Reading a minibinder interface on an Aspergillus MYND-type domain-containing protein

A site built largely from exposed strands poses an awkward chemical problem. Nonpolar side chains lie beside charged ones, and backbone groups along the edges and neighboring loops need hydrogen-bond partners. A binder has to cover the oily parts while compensating every polar group that it takes away from water. Here the target is a MYND-type domain-containing protein from Aspergillus, possibly just one domain of it, and the binder is a helical miniprotein of 86 residues.

Target sequence: MTISYPDLRDTNRFPGFAAIPIEDLDTHELTPGIDGCLLLEILAYETSPFLVIGTRSTDLHLVTLRFEGPDRGRALSQCPHLKVGNTIAIMHARKHQFGIEVYGIRVYEYRQLKIIPTSLDELLELSDEMRTWPLSFAAHQRCHWCRNEPDQITTCDGCGVIGYCNSGCRAGSWNINKHKEFCKVIQNQNFRSLMIEMGHE

Starting binder sequence: NEEKNRELARLLDEFLREFRKFERAAREDRPVRRDNRKVKDLRRKIMKAMLAFPSPSEFSPDVREKLRQFQESVRDLMEEFPDVSR

Computed backbone of the complex, before any changes:
């Protein structure tokens, strides 16, 4: 088993909106596309009378999400992570026609999507960063800041993924290498489900 | 719905004008701001205006055509200048 963080820019796994399948709900016909995880940034939402979320994709499509489950998105409307600027990940996304030349996504079950409390640009940047990390970070053998391999590494109390020689190295990692910002995202369970638990190939 | 369609069409026209300035600068290899703040703000306003409709089927033909032009322009820029579109 190889520990390898997924490349969120890999369009074979994280397709743009143009590349996902099209599902015709009346005929059940599926126009082929890439079966993957669609990443969307929230631009706006309305909760009344039902939840509707306006997003943009990595290929800069404007994508409307409509909720078709029994509560029409009411439970998600109360989620503290439903905020403009946060990222939605939709597994096995399919697009549906809403009008003439207007496509979007119909969400039937909440388990289809996850909200990650960071912007899409920051999420992609964090993916880029984590993919540069040597395996010795996760093995807790190498300091994130100075890159030395001391006899003992103090693991990050927040995320547990990286570590430091001492408090000085932690301050450097935290403040200069931006780990203060990334650590909160790495702690998020939806991020971990996407990046750590799905990193196996 | 006429008033909502008029406002959305106005926002789309403003976006297309600002995007063409950005696209022209990129094609002429002039400095472009990485943070195109006005274009990003207009994108948010457009989405909010779209969500004011009960259904996208209520978009006028004029709005639908402008949305198509908007998406085509963005796609073309990403294909020709992928680093600039970020």
């Amino acid at each position: 088993m190889t520990i390898s963080y997924p490349d969120l820019r890999d369009t074979n796994r994280f397709p743009g909106f143009a590349a996902i399948p099209i599902e015709d709900l009346d005929t059940h016909e599926l126009t082929p596309g890439i079966d993957g995880c669609l990443l969307l940034e929230i631009l706006a939402y309305e909760t009344s009378p039902f939840l509707v979320i306006g997003t943009r994709s990595t290929d800069l499509h404007l994508v409307t999400l409509r909720f078709e489950g029994p509560d029409r998105g009411r439970a998600l409307s109360q989620c503290p992570h439903l905020k403009v600027g946060n990222t939605i990940a939709i597994m096995h996304a399919r697009k549906h026609q809403f009008g003439i030349e207007v496509y979007g996504i119909r969400v039937y079950e909440y388990r289809q999507l996850k909200i990650i409390p960071t912007s899409l640009d920051e999420l992609l940047e964090l993916s880029d960063e984590m993919r540069t990390w040597p395996l010795s970070f996760a093995a807790h053998q190498r300091c994130h800041w100075c890159r030395n391999e001391p006899d003992q590494i103090t693991t990050c109390d927040g995320c547990g993924v990286i570590g430091y020689c001492n408090s000085g190295c932690r301050a450097g990692s935290w403040n200069i290498n931006k780990h203060k910002e990334f650590c909160k995202v790495i702690q998020n369970q939806n991020f971990r489900s996407l990046m750590i638990e799905m990193g196996h190939e | 719905n006429e008033e909502k369609n008029r406002e959305l069409a106005r926002l789309l026209d403003e976006f297309l004008r600002e995007f063409r300035k950005f696209e022209r600068a990129a094609r002429e290899d002039r400095p472009v701001r990485r943070d195109n703040r006005k274009v990003k703000d207009l994108r948010r306003k457009i989405m909010k205006a779209m969500l004011a409709f009960p259904s996208p089927s209520e978009f006028s033909p004029d709005v639908r055509e402008k949305l198509r032009q908007f998406q085509e322009s963005v796609r073309d820029l990403m294909e020709e200048f992928p680093d600039v579109s970020r």

All structures here are models, and all effects on binding are computed estimates that no experiment has checked. Each variant is made from the reference, meaning the best design so far, and is compared with it. Edits always refer to the binder. The first reference is the starting design, which cannot be placed on the target with confidence.

1. M47->W, in helix 2, is inferior by the score. Tryptophan replaces a flexible nonpolar chain with a broad, rigid ring system, which needs more room and has fewer ways to fit. Neither design docks reliably, however, so no contact can be blamed. The binder keeps M47.

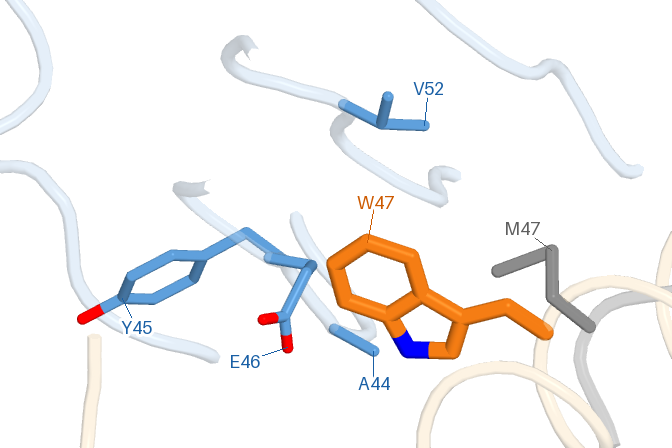
M47->W with target A44, Y45, E46 and V52, the old binder laid onto the new pose; in the close-ups the old side chain is gray, the new one orange and the target's residues blue. Each close-up shows one of several predicted models, with close polar atoms joined by dashes; the text follows the consensus of the predictions, so the two can differ.

2. R43->F, also in helix 2, leaves computed binding about where it was. The edit exchanges a positive charge for an aromatic ring, a large chemical change, yet the binder's placement stays uncertain. There are no dependable contacts to interpret, and the starting design remains the reference.

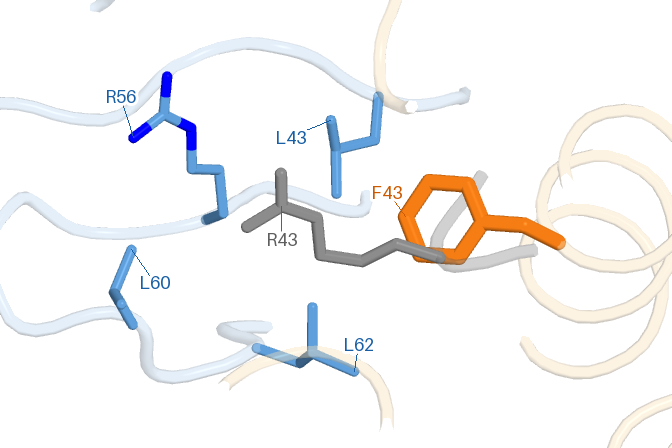
R43->F, shown with target L43, R56, L60 and L62.

3. With M47->Y, computed binding goes down. Tyrosine is smaller than tryptophan and carries a hydroxyl, but it too is flat and rigid. The two results together suggest that this position prefers the adaptable shape of methionine, although without a trustworthy pose that is only an inference. M47 stays.

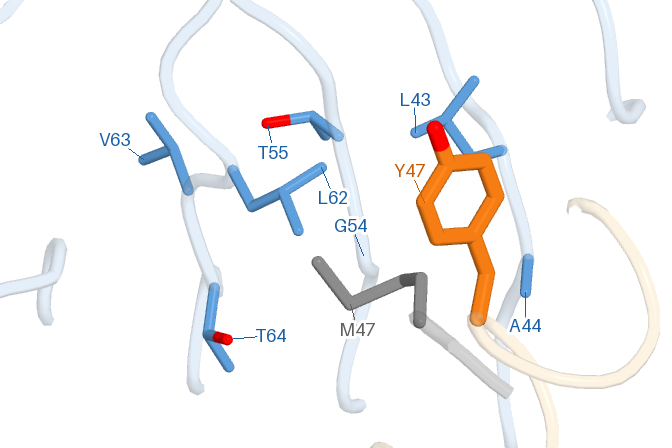
M47->Y among target residues including L43, A44, G54 and L62.

4. P54->N, in the loop after helix 2, is predicted to be damaging. Proline restricts the backbone, whereas asparagine allows it many conformations, so the edit may loosen a loop that benefits from being stiff. The modeled complexes are too uncertain to test this idea, and the proline is retained.

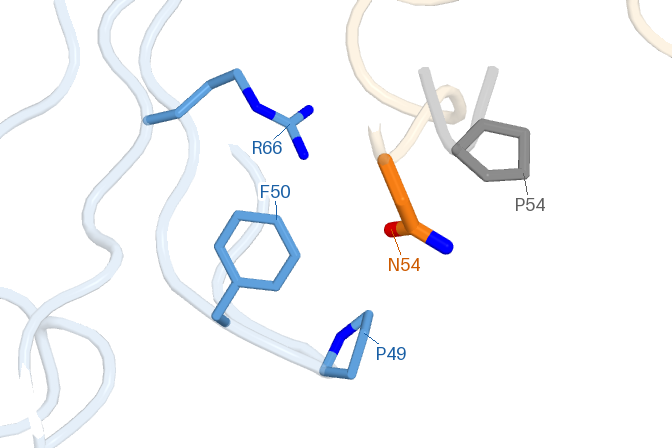
P54->N, shown with target P49, F50 and R66.

5. K48->H, in helix 2, gives a variant that is inferior by the score. Histidine has less reach than lysine and is mostly uncharged at neutral pH. Either difference could matter, but the binder has no settled position before or after the edit, so the cause stays open. The reference is unchanged.

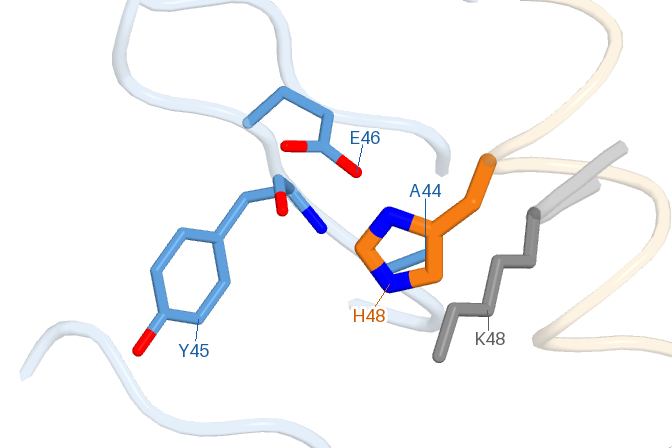
K48->H, shown with target A44, Y45 and E46.

6. R43->I is predicted to be advantageous, and this variant becomes the reference. The binder now has a pose that can be interpreted, though the isoleucine itself makes no consistent contact with the target. Direct packing therefore does not explain the gain. Nor does loss of charge alone, since phenylalanine removes the same charge without benefit. One possibility is that arginine and phenylalanine are both too bulky here, and a smaller side chain lets helix 2 settle.

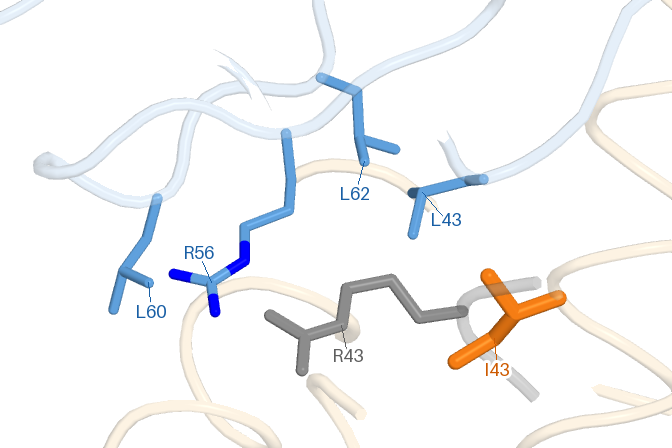
R43->I, shown with target L43, R56, L60 and L62.

7. S85->A, in the binder's C-terminal tail, is predicted to be tolerated, with no real gain. The serine only grazes target E41, R56 and D121, and the alanine keeps a faint contact with target R56. A hydroxyl that makes no hydrogen bond across the interface plausibly costs little to remove. The reference keeps S85.

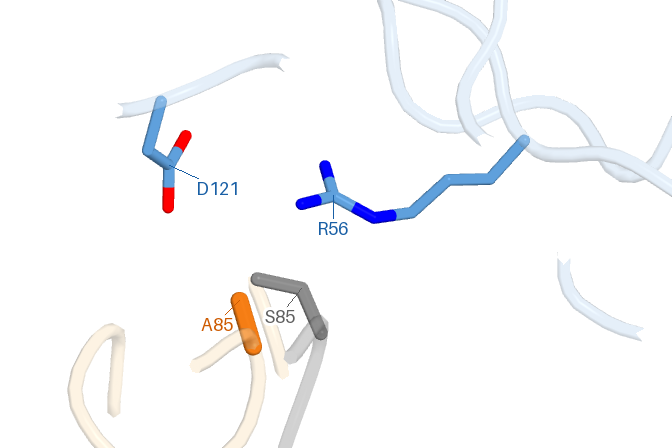
S85->A, shown with target R56 and D121.

8. Computed binding goes down with K48->I. In the reference, the lysine lies against target E46, forms a salt bridge with it and donates a hydrogen bond to the backbone of target Y45. An isoleucine side chain can make neither polar interaction, and the variant no longer docks reliably. Taken with the histidine result, this suggests that the position needs lysine's long reach and terminal charge. K48 is kept.

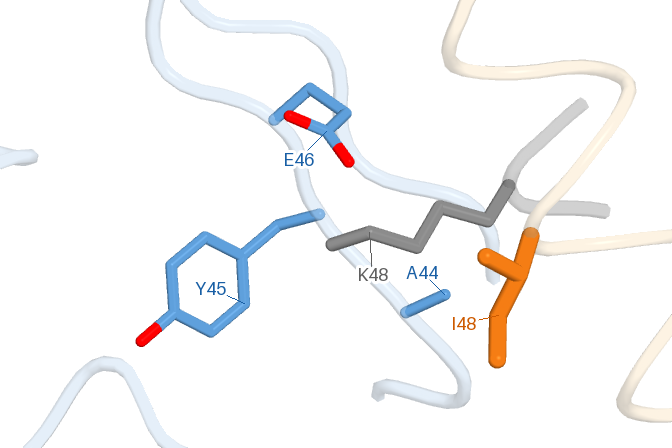
K48->I, shown with target A44, Y45 and E46.

9. E79->F, in helix 3, is about level with the reference by the score. The glutamate rests against target L60, so a nonpolar ring might seem a natural replacement, but the phenylalanine only brushes that leucine. Elsewhere, binder R75 gains a hydrogen bond to the backbone of target D59. These changes may offset each other, and the edit is not carried forward.

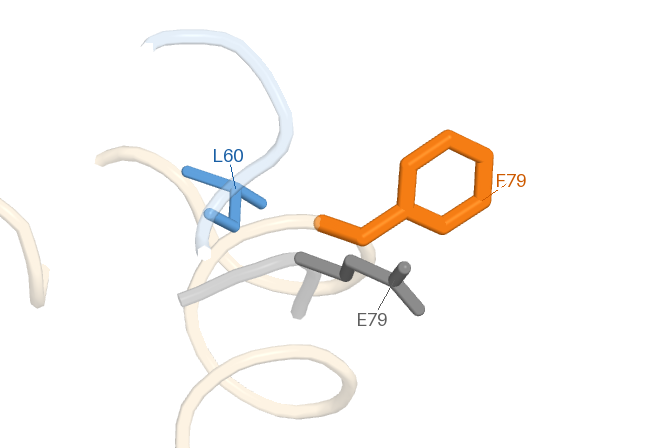
E79->F, shown with target L60.

10. Q71->N, in helix 3, is far superior by the score. The glutamine makes only glancing contact with target L62, while the asparagine, one methylene shorter, hydrogen-bonds to both the backbone and the side chain of target E101. The pose also shifts. Binder R44 and M47 come to rest on target L43, and binder P56 meets target G99. In exchange, binder L51 leaves target I53, binder E79 leaves target L60, and the backbone hydrogen bond between binder P54 and target R66 is lost. The shorter amide seems to anchor a better overall arrangement, so the gain may extend well beyond its own bonds. The new reference carries I43 and N71.

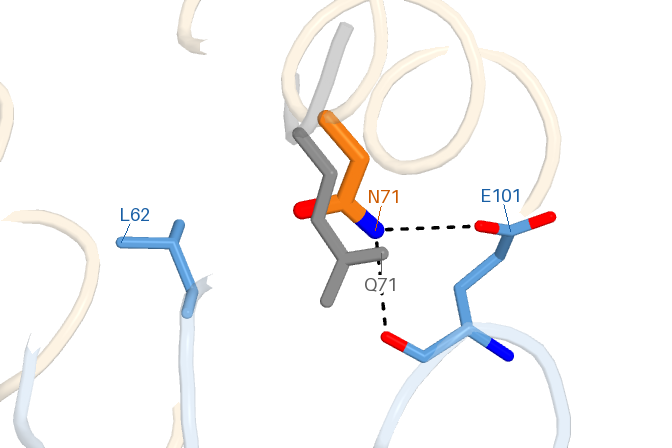
Q71->N, shown with target L62 and E101.

11. With I43->Q, computed binding goes up sharply. In the current pose the isoleucine just reaches target L43. Glutamine instead lies along target R56 and L62, and hydrogen-bonds to that arginine and to the backbone of target L60. A slender, neutral, polar side chain appears to suit this spot: the original arginine would bring a like charge toward target R56, while phenylalanine and isoleucine offer no side-chain hydrogen bonds. Binder R34 also gains a backbone hydrogen bond with target R56 and contact with target T58, though it nears the positive target R9. Binder K48 loses its packing against target A44. The reference now carries Q43 and N71.

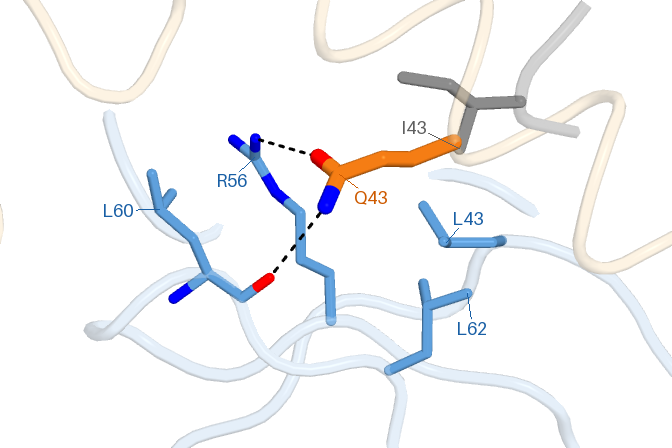
I43->Q, shown with target L43, R56, L60 and L62.

12. K40->R, in helix 2, makes no appreciable difference to computed binding. Both side chains form a salt bridge with target E41 and lie against the like-charged target R56, so the balance of attraction and repulsion probably persists. Binder R34 rearranges, leaving target R9 and trading its packing against target T58 and L60 for contact with target L120 and hydrogen bonds to the backbone of target S57 and T58. K40 stays.

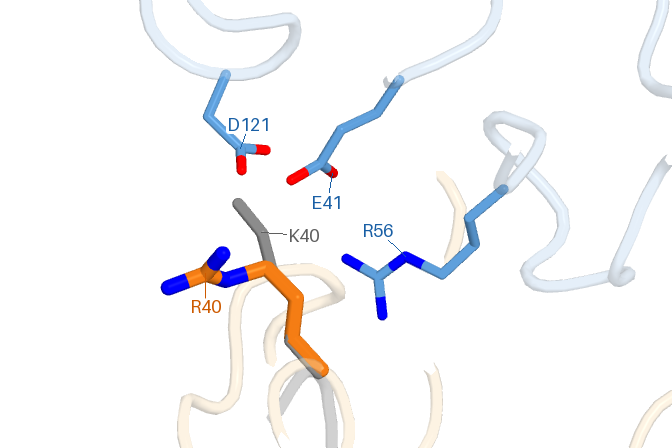
K40->R, shown with target E41, R56 and D121.

13. R34->D, a charge reversal in the loop before helix 2, is predicted to be tolerated but brings no improvement. The arginine has a salt bridge with target D121, a backbone hydrogen bond with target R56 and packing against target T58 and L60. The aspartate holds no lasting contact, and binder D35 and S85 also part from target D121 and D59, respectively. Compensation may explain the even result. The like-charge pairings with target R9 and D121 disappear, binder N36 hydrogen-bonds to target R56, and binder F22 and M47 reach target L60 and A44, respectively. The reference retains R34.

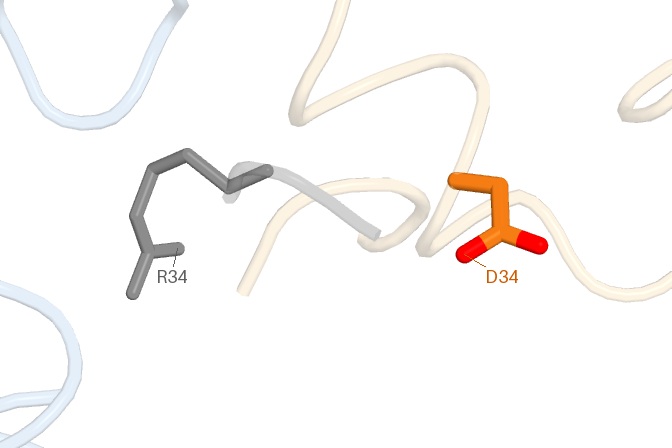
R34->D, with the old binder laid onto the new pose and no target residue near enough to be drawn.

14. P56->A, in the loop between helices 2 and 3, is roughly neutral by the score. The proline touches target G99 and V102. Alanine keeps only the valine contact, and binder M50 loses its own contact with that valine. This packing apparently contributes little, and the edit is not adopted.

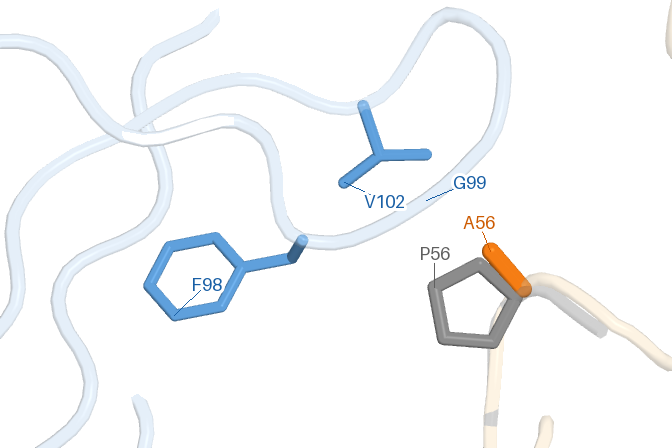
P56->A, shown with target F98, G99 and V102.

15. Computed binding holds steady with S85->H. The serine now sits against target D59. Histidine keeps that contact, extends to target T11 and T58, and hydrogen-bonds to the latter, while binder R34 gains a hydrogen bond to the backbone of the same T58. The added contacts bring no evident benefit, perhaps because ordering an exposed tail costs about as much as they return. S85 remains.

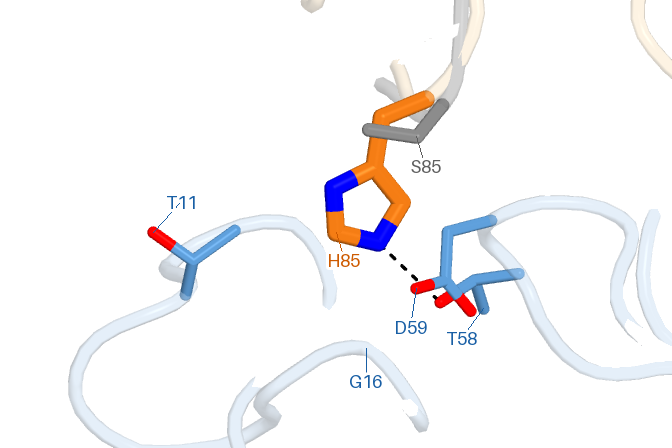
S85->H, shown with target T11, G16, T58 and D59.

16. V74->R, in helix 3, is predicted to be damaging. The valine nestles against target L60 and H61. Arginine touches both and adds hydrogen bonds to target H61 and the backbone of target L60. Binder K40 and S85 also gain contacts, while binder R34 moves away from target R9 and loses its backbone hydrogen bond with target R56 and its packing against target T58. The contacts alone do not explain the decline. Fitting a long, charged group into a place that suits a compact nonpolar one may cost more in lost hydration and flexibility than the new bonds repay. V74 is kept.

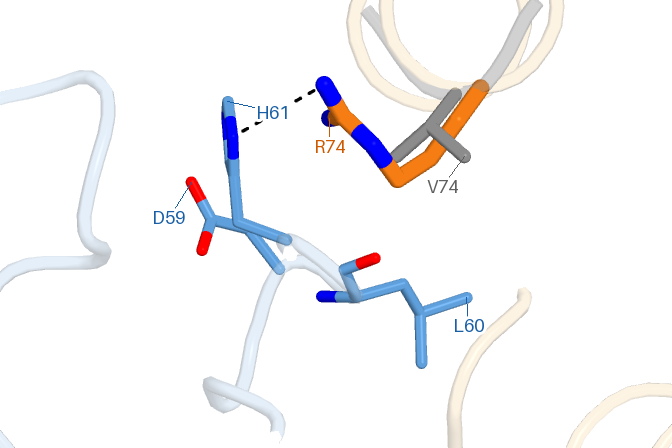
V74->R, shown with target D59, L60 and H61.

The best design overall is variant 11, which differs from the start by R43->Q and Q71->N. It is far superior to the starting design by the score, and its interface is predicted with confidence.

Final binder sequence: NEEKNRELARLLDEFLREFRKFERAAREDRPVRRDNRKVKDLQRKIMKAMLAFPSPSEFSPDVREKLRQFNESVRDLMEEFPDVSR

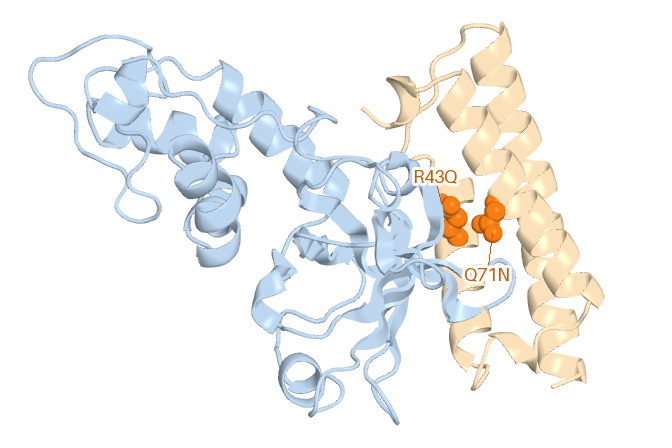
The whole final complex, with the target in pale blue, the binder in pale orange and the side chains that differ from the start as orange spheres.

Against this target, the predictions favor a nonpolar contact surface with precisely placed neutral amides. Binder position 43 does best with glutamine, which links target R56 to the backbone of target L60. Position 71 does better with the shorter asparagine, which engages target E101. Around them, binder M47 covers target L43, G54 and L62, binder L51 lies along target A44 to E46, and binder F70, V74 and M78 cover the target stretch from D59 to L62. Of these nonpolar positions only 47 and 74 are varied, and they favor flexible methionine and compact valine.

The predictions also support keeping binder K48 and P54, although both are tested before the pose shifts and neither is among the final contacts. Lysine and arginine serve equally at binder position 40, opposite target E41, and loop positions 34, 56 and 85 accept the replacements tried. The changes to avoid are large aromatics at binder position 47, arginine at 74, and shorter, uncharged side chains at 48. Extra contacts do not by themselves raise computed binding here: the largest predicted gains come from side chains whose length and polarity match the target groups within reach.